What a nanobody needs to hold a helical face of FlaF

The surface at stake here is built from helices. It mixes long polar and charged side chains, several of them arginines, with a greasy patch that includes a phenylalanine and a methionine. A binder that covers it has to satisfy charge and bury oil at the same time. The target is the flagellar biosynthesis regulatory protein FlaF from bacteria, a protein involved in the control of flagellum assembly.

Target, FlaF: MPANPLDAYQEVEKATLTGRELEASVLMRAAMRLAELRNNWDAPGRESELDDALRYNQRIWTVFQAELLDEENPLPEEIKRNLISLSAFVDRRTFDVMAFPDADKLDILISINKNIAAGLRGEAA

The binder is a nanobody, a single antibody domain that reaches its target mostly through three loops, CDR1, CDR2 and CDR3. Residues are numbered sequentially along each chain, not by an antibody scheme.

Starting nanobody: EVQLVESGGGLVQAGGSLRLSCAASGSTVRRHLMRWYRQAPGKQRELVASINISGETLYVDSVKGRFTISRDNAENTLYLQMNSLKPEDTAVYYCWDQSATLDGDDYWGQGTQVTVSS

Predicted structure:
């Protein structure tokens, strides 16, 4: 599956990686930031870092939504629909955590990112 | 670089309506995540509503059913229709636009004052 060709997002993560490996890497980085917050919920600066980490994760998923809505994206339509539905859940959970912060709410976001990243790396193999 | 300019604020009696606008400049015709926030005197800035790249809208419970977020991609303008306004809606309302880069800063407008008299 070819990477989406037009994405300003990739300019920041300039590397030798393909779009798939870059996507998996940033998903894992976002998951690790959220996990650190989950495990250290009462640490000083939690409110500011939570906001930053959630916005970072949401930017990744916004890029994915744009790629999935691109008519030239070669993924099967059923897979696209499933991933778009998942991205919509990520948006809703992120909004909920921002409005009512709770460490437990992060667990599903962390799990989603790890699972998708694992899938992207497995497909690249 | 994106610049955001809010307008449409003002003084209104409780039960009234206002429509806020946020004109984005420097942006292309790309669809992206945008939100409205508000900050009442002496309080922290709080989330009000969002519209994502696919057009899905979300609202905090305190405004659900009264406020409607919408976007005109052709005009690069975000709107907040505010109906059945209450004194507790009094705040400076901010437009927010998501950064185009993973590590970049998001974009904020300078805000527009909404005052709801009892």
């Amino acid at each position: 599956m070819p990477a989406n060709p037009l994405d300003a997002y990739q300019e920041v993560e300039k590397a030798t990686l393909t779009g798939r490996e870059l996507e998996a890497s940033v998903l894992m980085r976002a998951a690790m930031r959220l996990a650190e917050l989950r495990n250290n919920w009462d640490a000083p600066g939690r409110e500011s870092e939570l906001d930053d980490a959630l916005r970072y994760n949401q930017r990744i998923w916004t890029v994915f939504q744009a790629e999935l809505l691109d008519e030239e994206n070669p993924l099967p339509e059923e897979i696209k629909r499933n991933l778009i539905s998942l991205s919509a859940f990520v948006d809703r959970r992120t909004f909920d955590v921002m409005a009512f912060p709770d460490a437990d709410k992060l667990d599903i976001l962390i799990s989603i990112n790890k699972n998708i990243a694992a899938g992207l790396r497995g497909e690249a193999a | 670089e994106v610049q955001l300019v809010e307008s449409g604020g003002g003084l209104v009696q409780a039960g009234g309506s206002l429509r806020l606008s946020c004109a984005a400049s420097g942006s292309t015709v790309r669809r992206h995540l945008m939100r409205w926030y508000r900050q009442a005197p002496g309080k922290q800035r709080e989330l009000v509503a969002s519209i994502n790249i696919s057009g899905e809208t979300l609202y905090v419970d305190s405004v659900k059913g009264r406020f409607t977020i919408s976007r005109d991609n052709a005009e690069n303008t975000l709107y907040l229709q505010m109906n059945s306004l209450k004194p507790e809606d009094t705040a400076v309302y901010y437009c927010w636009d998501q950064s185009a880069t993973l590590d970049g800063d998001d974009y904020w407008g300078q805000g527009t004052q909404v005052t709801v008299s009892s």

Everything below, the structures as well as the verdicts on binding, is computed, and none of it has been tested at the bench.

In the starting model, the nanobody's CDR2 and nearby framework sit over the target's F95, with L47, S50, L58 and V60 all against that ring. E56 forms a salt bridge with the target's R92. From CDR1, R35 hydrogen-bonds to Q58. CDR3 covers the other side, where Q98 meets R59 and T62, L102 rests among V26, Y56 and I60, and D106 pairs with R59. Each mutant below is compared with the template, the best design so far.

What happens when one greasy contact grows and another becomes charged? The first mutant is L58W+L102E. In the template, L58 lies against the target's R92 and F95, while L102 sits among V26, Y56 and I60 and its backbone hydrogen-bonds to R59. The pair is predicted to weaken binding, so the template stays. W58 does reach D91 as well as R92 and F95, but E102 keeps only slight contact with V26 and R59, and the E56 salt bridge to R92 disappears. A likely reason is that a charged side chain is a poor partner for the oily pocket L102 had filled, though the two mutations are not separated here.

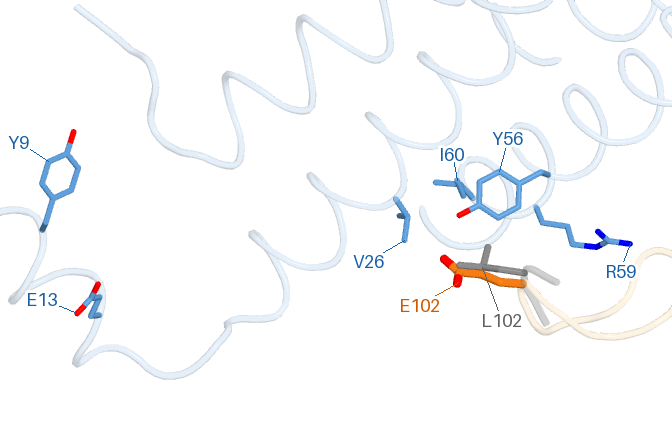
L102E in close-up, with the old side chain gray, the new one orange and the target's Y9, E13, V26, Y56, R59 and I60 blue. Here and below, any dashes link polar atoms that lie close in one sampled model; a bond that most other predictions lack is treated as absent in the text.

Can the CDR3 loop take a stiffer residue? G104P replaces a glycine that only grazes the target's R59. Predicted binding is reduced, and the template is kept. Oddly, the contacts look richer: the backbones of both P104 and D103 now hydrogen-bond to R59. The contacts therefore don't explain the loss. Proline restricts the backbone, which may cost the loop something that a contact list doesn't show.

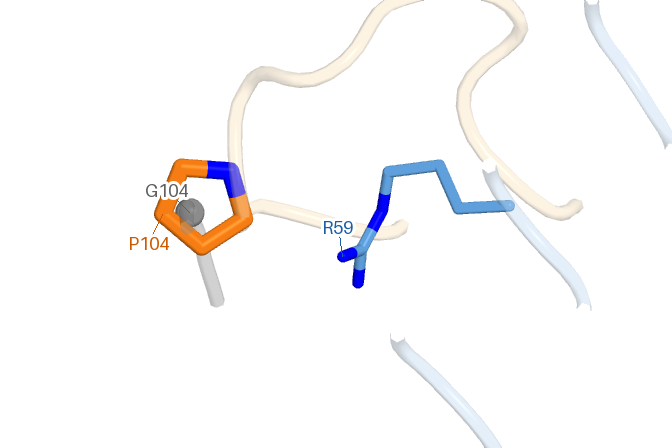
G104P in close-up, with the target's R59.

Do residues at the fringe matter? S54G+D103Y changes a CDR2 serine with no lasting contact to the target and a CDR3 aspartate that only brushes R59. Predicted binding is essentially unchanged, and the template stays as it was. Neither G54 nor Y103 settles into a steady contact. That fits two positions at the edge of the interface, where little is lost and little is gained.

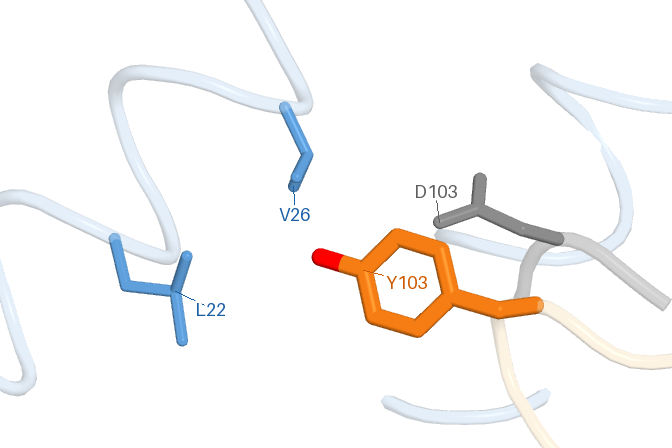
D103Y in close-up, the old binder laid onto the new pose, with the target's L22 and V26.

Would a large aromatic ring help a little further back in the same loop? T101Y swaps a small CDR3 threonine, which touches R59 only lightly, for a tyrosine. The mutation is predicted to be harmless, with no real change either way, and it is not carried forward. Y101 touches R59 as lightly as the threonine did, so the added bulk seems to find no firm partner on the target.

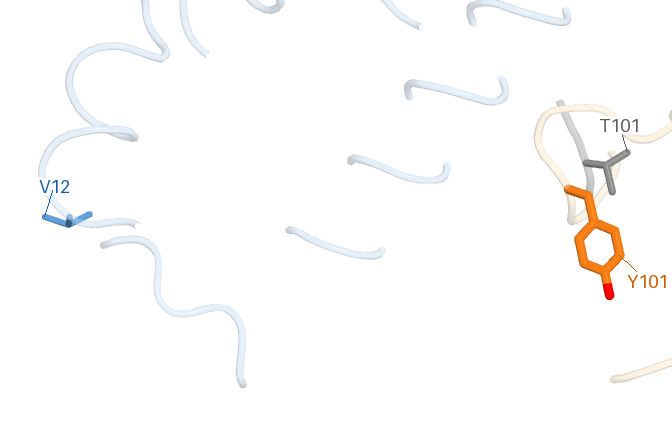
T101Y in close-up, with the target's V12.

What if flexible methionines go in at two places? In L58M+T101M, the CDR2 leucine starts out against R92 and F95, and the CDR3 threonine starts with its faint touch on R59. This mutant is predicted to strengthen binding, and it becomes the new template. M58 keeps R92 and F95 and adds D91, while the backbone of M101 hydrogen-bonds to R59. Methionine is long, flexible and greasy, which may let it follow the surface around F95. Since both mutations came together, the gain can't be assigned to either one.

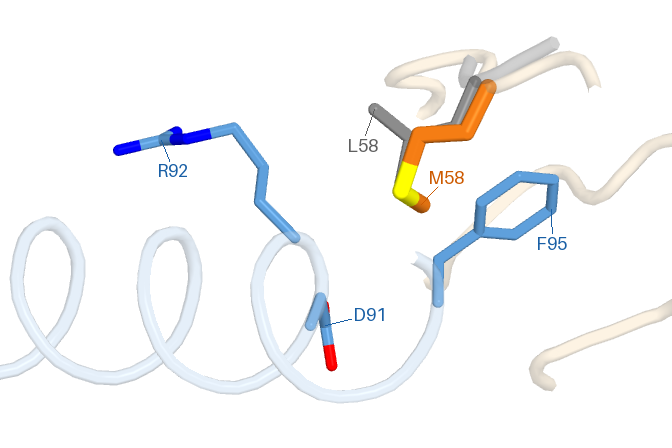
L58M in close-up, with the target's D91, R92 and F95.

Is it enough for residue 58 to be greasy, or does its shape count? R31N+M58I keeps an oily side chain there but makes it shorter and branched, and trims an arginine in CDR1 that has no steady contact. M58 had been touching D91, R92 and F95. Predicted binding is reduced, and the methionine template stands. I58 still meets R92 and F95 but lets go of D91, while N31 is as idle as R31 was. The shorter reach of isoleucine is a plausible cause, though R31N can't be fully cleared.

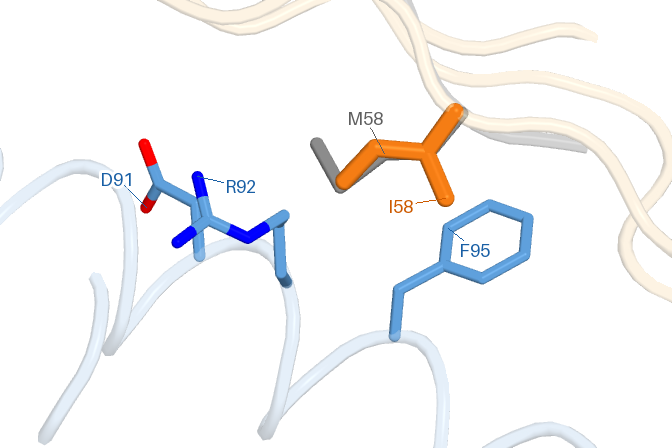
M58I in close-up, with the target's D91, R92 and F95.

How would the interface respond to a negative charge in CDR2 together with a smaller side chain in CDR3? The mutant is N52E+L102V. N52 hydrogen-bonds to the target's D91, and L102 lies among V26, Y56, R59 and I60, with its backbone bonded to R59. The combination is predicted to be very harmful, and the template is unchanged. The model no longer gives a trustworthy placement of the nanobody, so there are no new contacts to read. One likely contributor is E52 facing D91, since two negative charges repel, but the share owed to L102V is unknown.

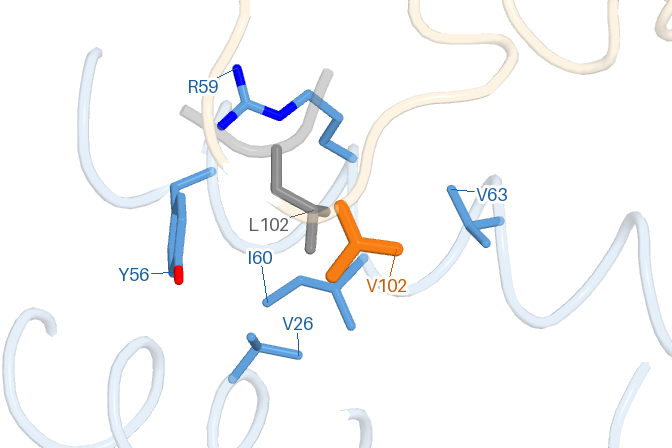
L102V in close-up, with the target's V26, Y56, R59, I60 and V63.

What does a charge at position 102 do by itself? L102D answers this without a partner mutation, starting from the same leucine and the same greasy surroundings. It is predicted to weaken binding, and the leucine stays in the template. The backbone of D102 still hydrogen-bonds to R59, but the side chain's packing against V26, Y56, R59 and I60 is gone. Elsewhere, N52 loses its hydrogen bond to D91, and the binder's D61 comes to rest on the target's F100. The simplest reading is that a short, charged side chain can't replace the oily contact.

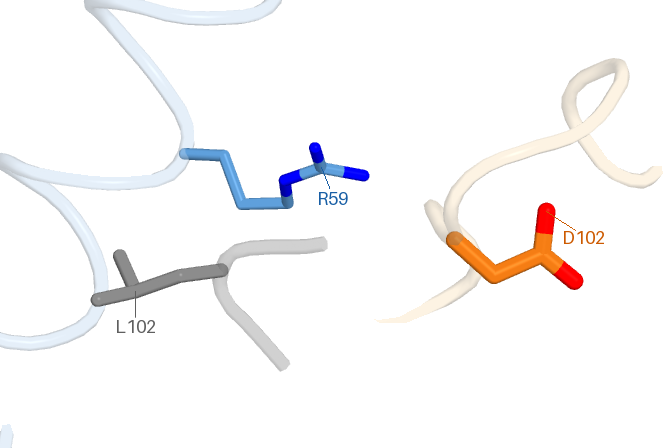
L102D in close-up, the old binder laid onto the new pose, with the target's R59.

Does CDR1 need its long polar arm? R35V+G104A replaces an arginine that hydrogen-bonds to Q58 and lies along M98, and adds one methyl group at a CDR3 glycine that just touches R59. Predicted binding falls sharply, and the template is retained. V35 has no steady contact, A104 touches R59 much as glycine did, and the whole nanobody shifts. R31 now meets L69 and L33 finds Q65 and D91, but N52 loses D91 and the backbone of L102 loses R59. Valine can't hydrogen-bond through its side chain, so the loss of R35 is a reasonable suspect, although the two mutations were made together.

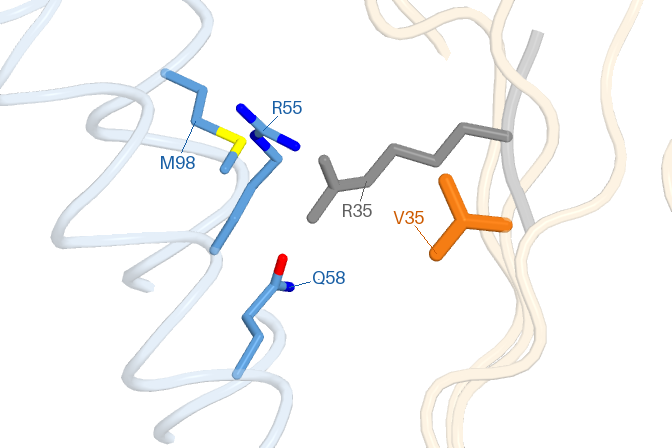
R35V in close-up, with the target's R55, Q58 and M98.

What suits an arginine better, a broad ring or an opposite charge? In W96D+S99E, W96 lies flat against nothing but the target's R55, and S99 lightly touches R59. The mutant is predicted to strengthen binding and becomes the template. D96 forms a salt bridge with R55, Y37 hydrogen-bonds to the same arginine, and the side chain of Q98 reaches the backbone of Q58. There is a price: D106 gives up its salt bridge with R59, and L102 loses its backbone bond to R59 and its packing on I60. Opposite charge at R55 is the likely benefit. E99 makes no steady contact, but its part in the gain isn't isolated.

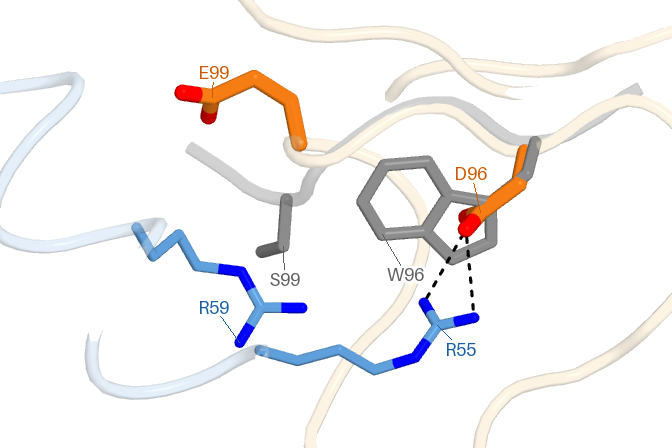
W96D and S99E in close-up, with the target's R55 and R59.

How much rests on the glutamine next door? Q98S shortens a side chain that hydrogen-bonds to T62 and to the backbone of Q58 while resting on R59 and T62. Predicted binding is reduced, and Q98 stays. S98 only skims R59 and T62. Y37 turns from R55 to the target's D51, W108 moves onto R55, and D106 ends up near D52, a like charge. Serine is polar too, so the likely problem is length: it is too short to span what glutamine did.

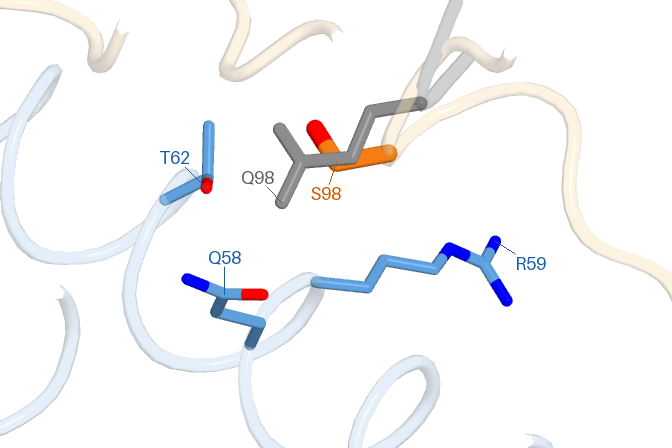
Q98S in close-up, with the target's Q58, R59 and T62.

Can the tip of CDR2 be made more polar? I53T+D103F changes an isoleucine that sits against T62, Q65 and A66, along with a CDR3 aspartate that just meets the target's D52. The pair is predicted to weaken binding severely, and the template holds. T53 keeps only a light touch on Q65, and F103 finds no steady partner. L33 gains D91, L102 gains V63 and W108 gains R55, but Q98 loses the backbone of Q58. Threonine offers less greasy surface than isoleucine, which may explain part of the drop; F103 may explain some too.

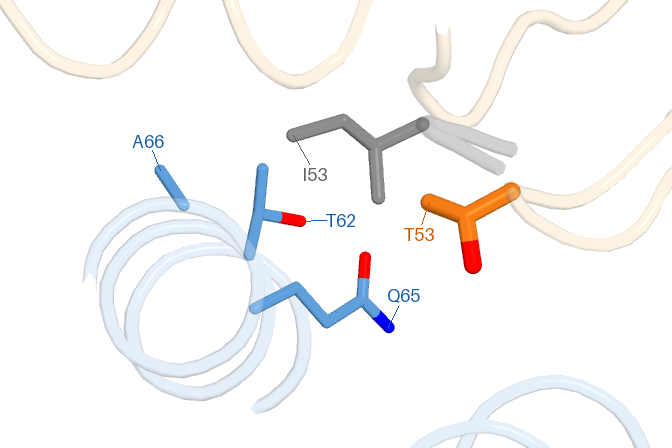
I53T in close-up, with the target's T62, Q65 and A66.

Would tyrosine, so common in antibody loops, serve at position 58? M58Y+D103Y places one there, in place of the methionine that touches D91, R92 and F95, and a second in CDR3, where D103 barely meets D52. Predicted binding is much reduced, and the methionine is kept. No dependable pose emerges, so the new contacts can't be described. D103Y made little difference in an earlier template, alongside S54G, which points some suspicion at Y58. Its bulk or rigidity may fit badly, but the template has changed since then and the case isn't closed.

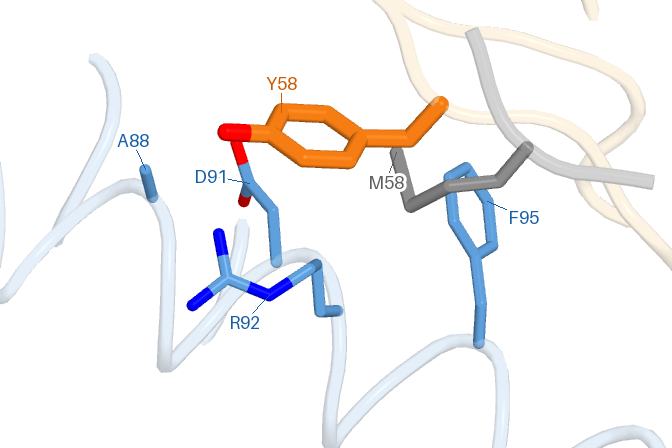
M58Y in close-up, with the target's A88, D91, R92 and F95.

What if the charge facing R92 is reversed? R31F+E56K turns the CDR2 glutamate, which forms a salt bridge with R92, into a lysine, and puts a phenylalanine at the idle position 31. The mutant is predicted to be very harmful, and the template remains. Again the model can't place the nanobody reliably. A lysine near an arginine sets positive against positive, a likely source of trouble, though R31F was never examined separately.

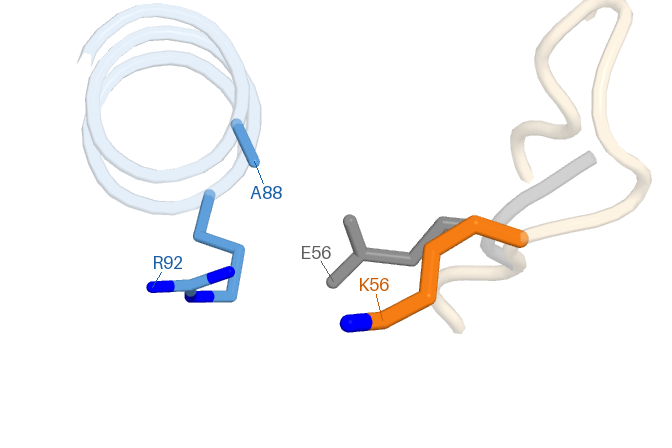
E56K in close-up, the variant laid onto the earlier design's pose, with the target's A88 and R92.

Is there room for a charge beside F95? S50D is a single mutation of a small CDR2 serine that rests on that ring. It is predicted to weaken binding by a wide margin, and S50 stays. D50 still touches F95, but I53 slips off A66 and Q98 loses its bond to the backbone of Q58. A negative charge held against a greasy ring is probably unfavorable, even though the contact itself survives.

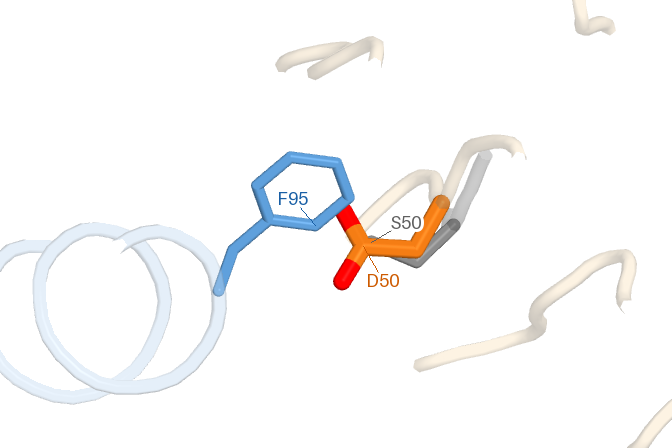
S50D in close-up, with the target's F95.

Does the acid at position 56 need its full length? E56D keeps the negative charge but shortens the arm that forms the salt bridge with R92. Predicted binding is improved, and the mutation joins the template. Yet D56 merely brushes A88, and the salt bridge with R92 is gone. The contacts don't explain this gain, so it is best taken as an observation without a mechanism.

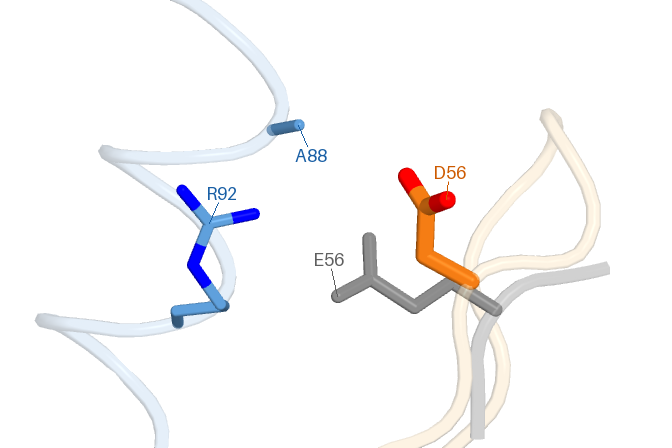
E56D in close-up, with the target's A88 and R92.

That last mutant is the overall best. It carries L58M, T101M, W96D, S99E and E56D, and its binding is predicted to be far stronger than that of the starting nanobody, with a confidently modeled interface.

Final nanobody: EVQLVESGGGLVQAGGSLRLSCAASGSTVRRHLMRWYRQAPGKQRELVASINISGDTMYVDSVKGRFTISRDNAENTLYLQMNSLKPEDTAVYYCDDQEAMLDGDDYWGQGTQVTVSS

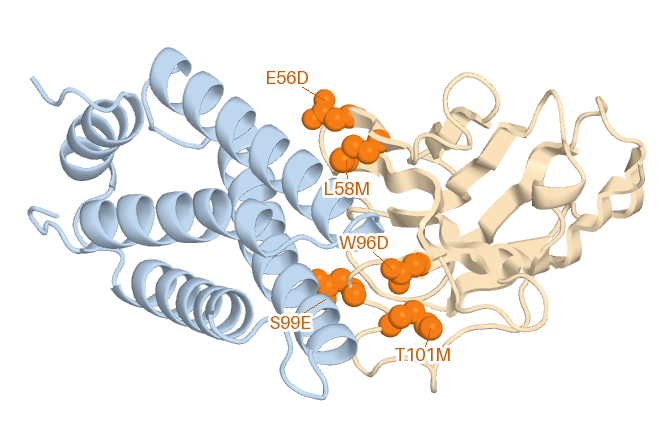
The whole final complex, with the target pale blue, the binder pale orange and the side chains that differ from the start shown as orange spheres.

So what does this face of FlaF want from a binder? Around the target's F95, the predictions favor compact, uncharged residues: L47, S50 and V60 stay in place, and an aspartate at 50 is strongly disfavored. Position 58 favors a long, flexible, greasy side chain. Methionine was in an improved pair, while tryptophan, isoleucine and tyrosine each appeared in a pair that did worse. Next to it, N52 hydrogen-bonds to D91, and a negative charge there is best avoided. I53 supplies oil over Q65 and A66, and a more polar residue looks risky.

On the other side, the predictions favor an acid at position 96 to pair with R55, and a side chain at 98 that is both polar and long enough to reach T62. R35, bonded to Q58, seems worth keeping even though it sits near the positively charged R55. Position 102 favors a greasy residue over an acid: aspartate alone weakened predicted binding, and glutamate did no better in its pair. At 56, a short acid is favored over a longer one, for reasons the model doesn't reveal, and a positive charge facing R92 is a poor bet. Positions 54 and 101 look tolerant of the changes seen here, while 104 appears best left as glycine.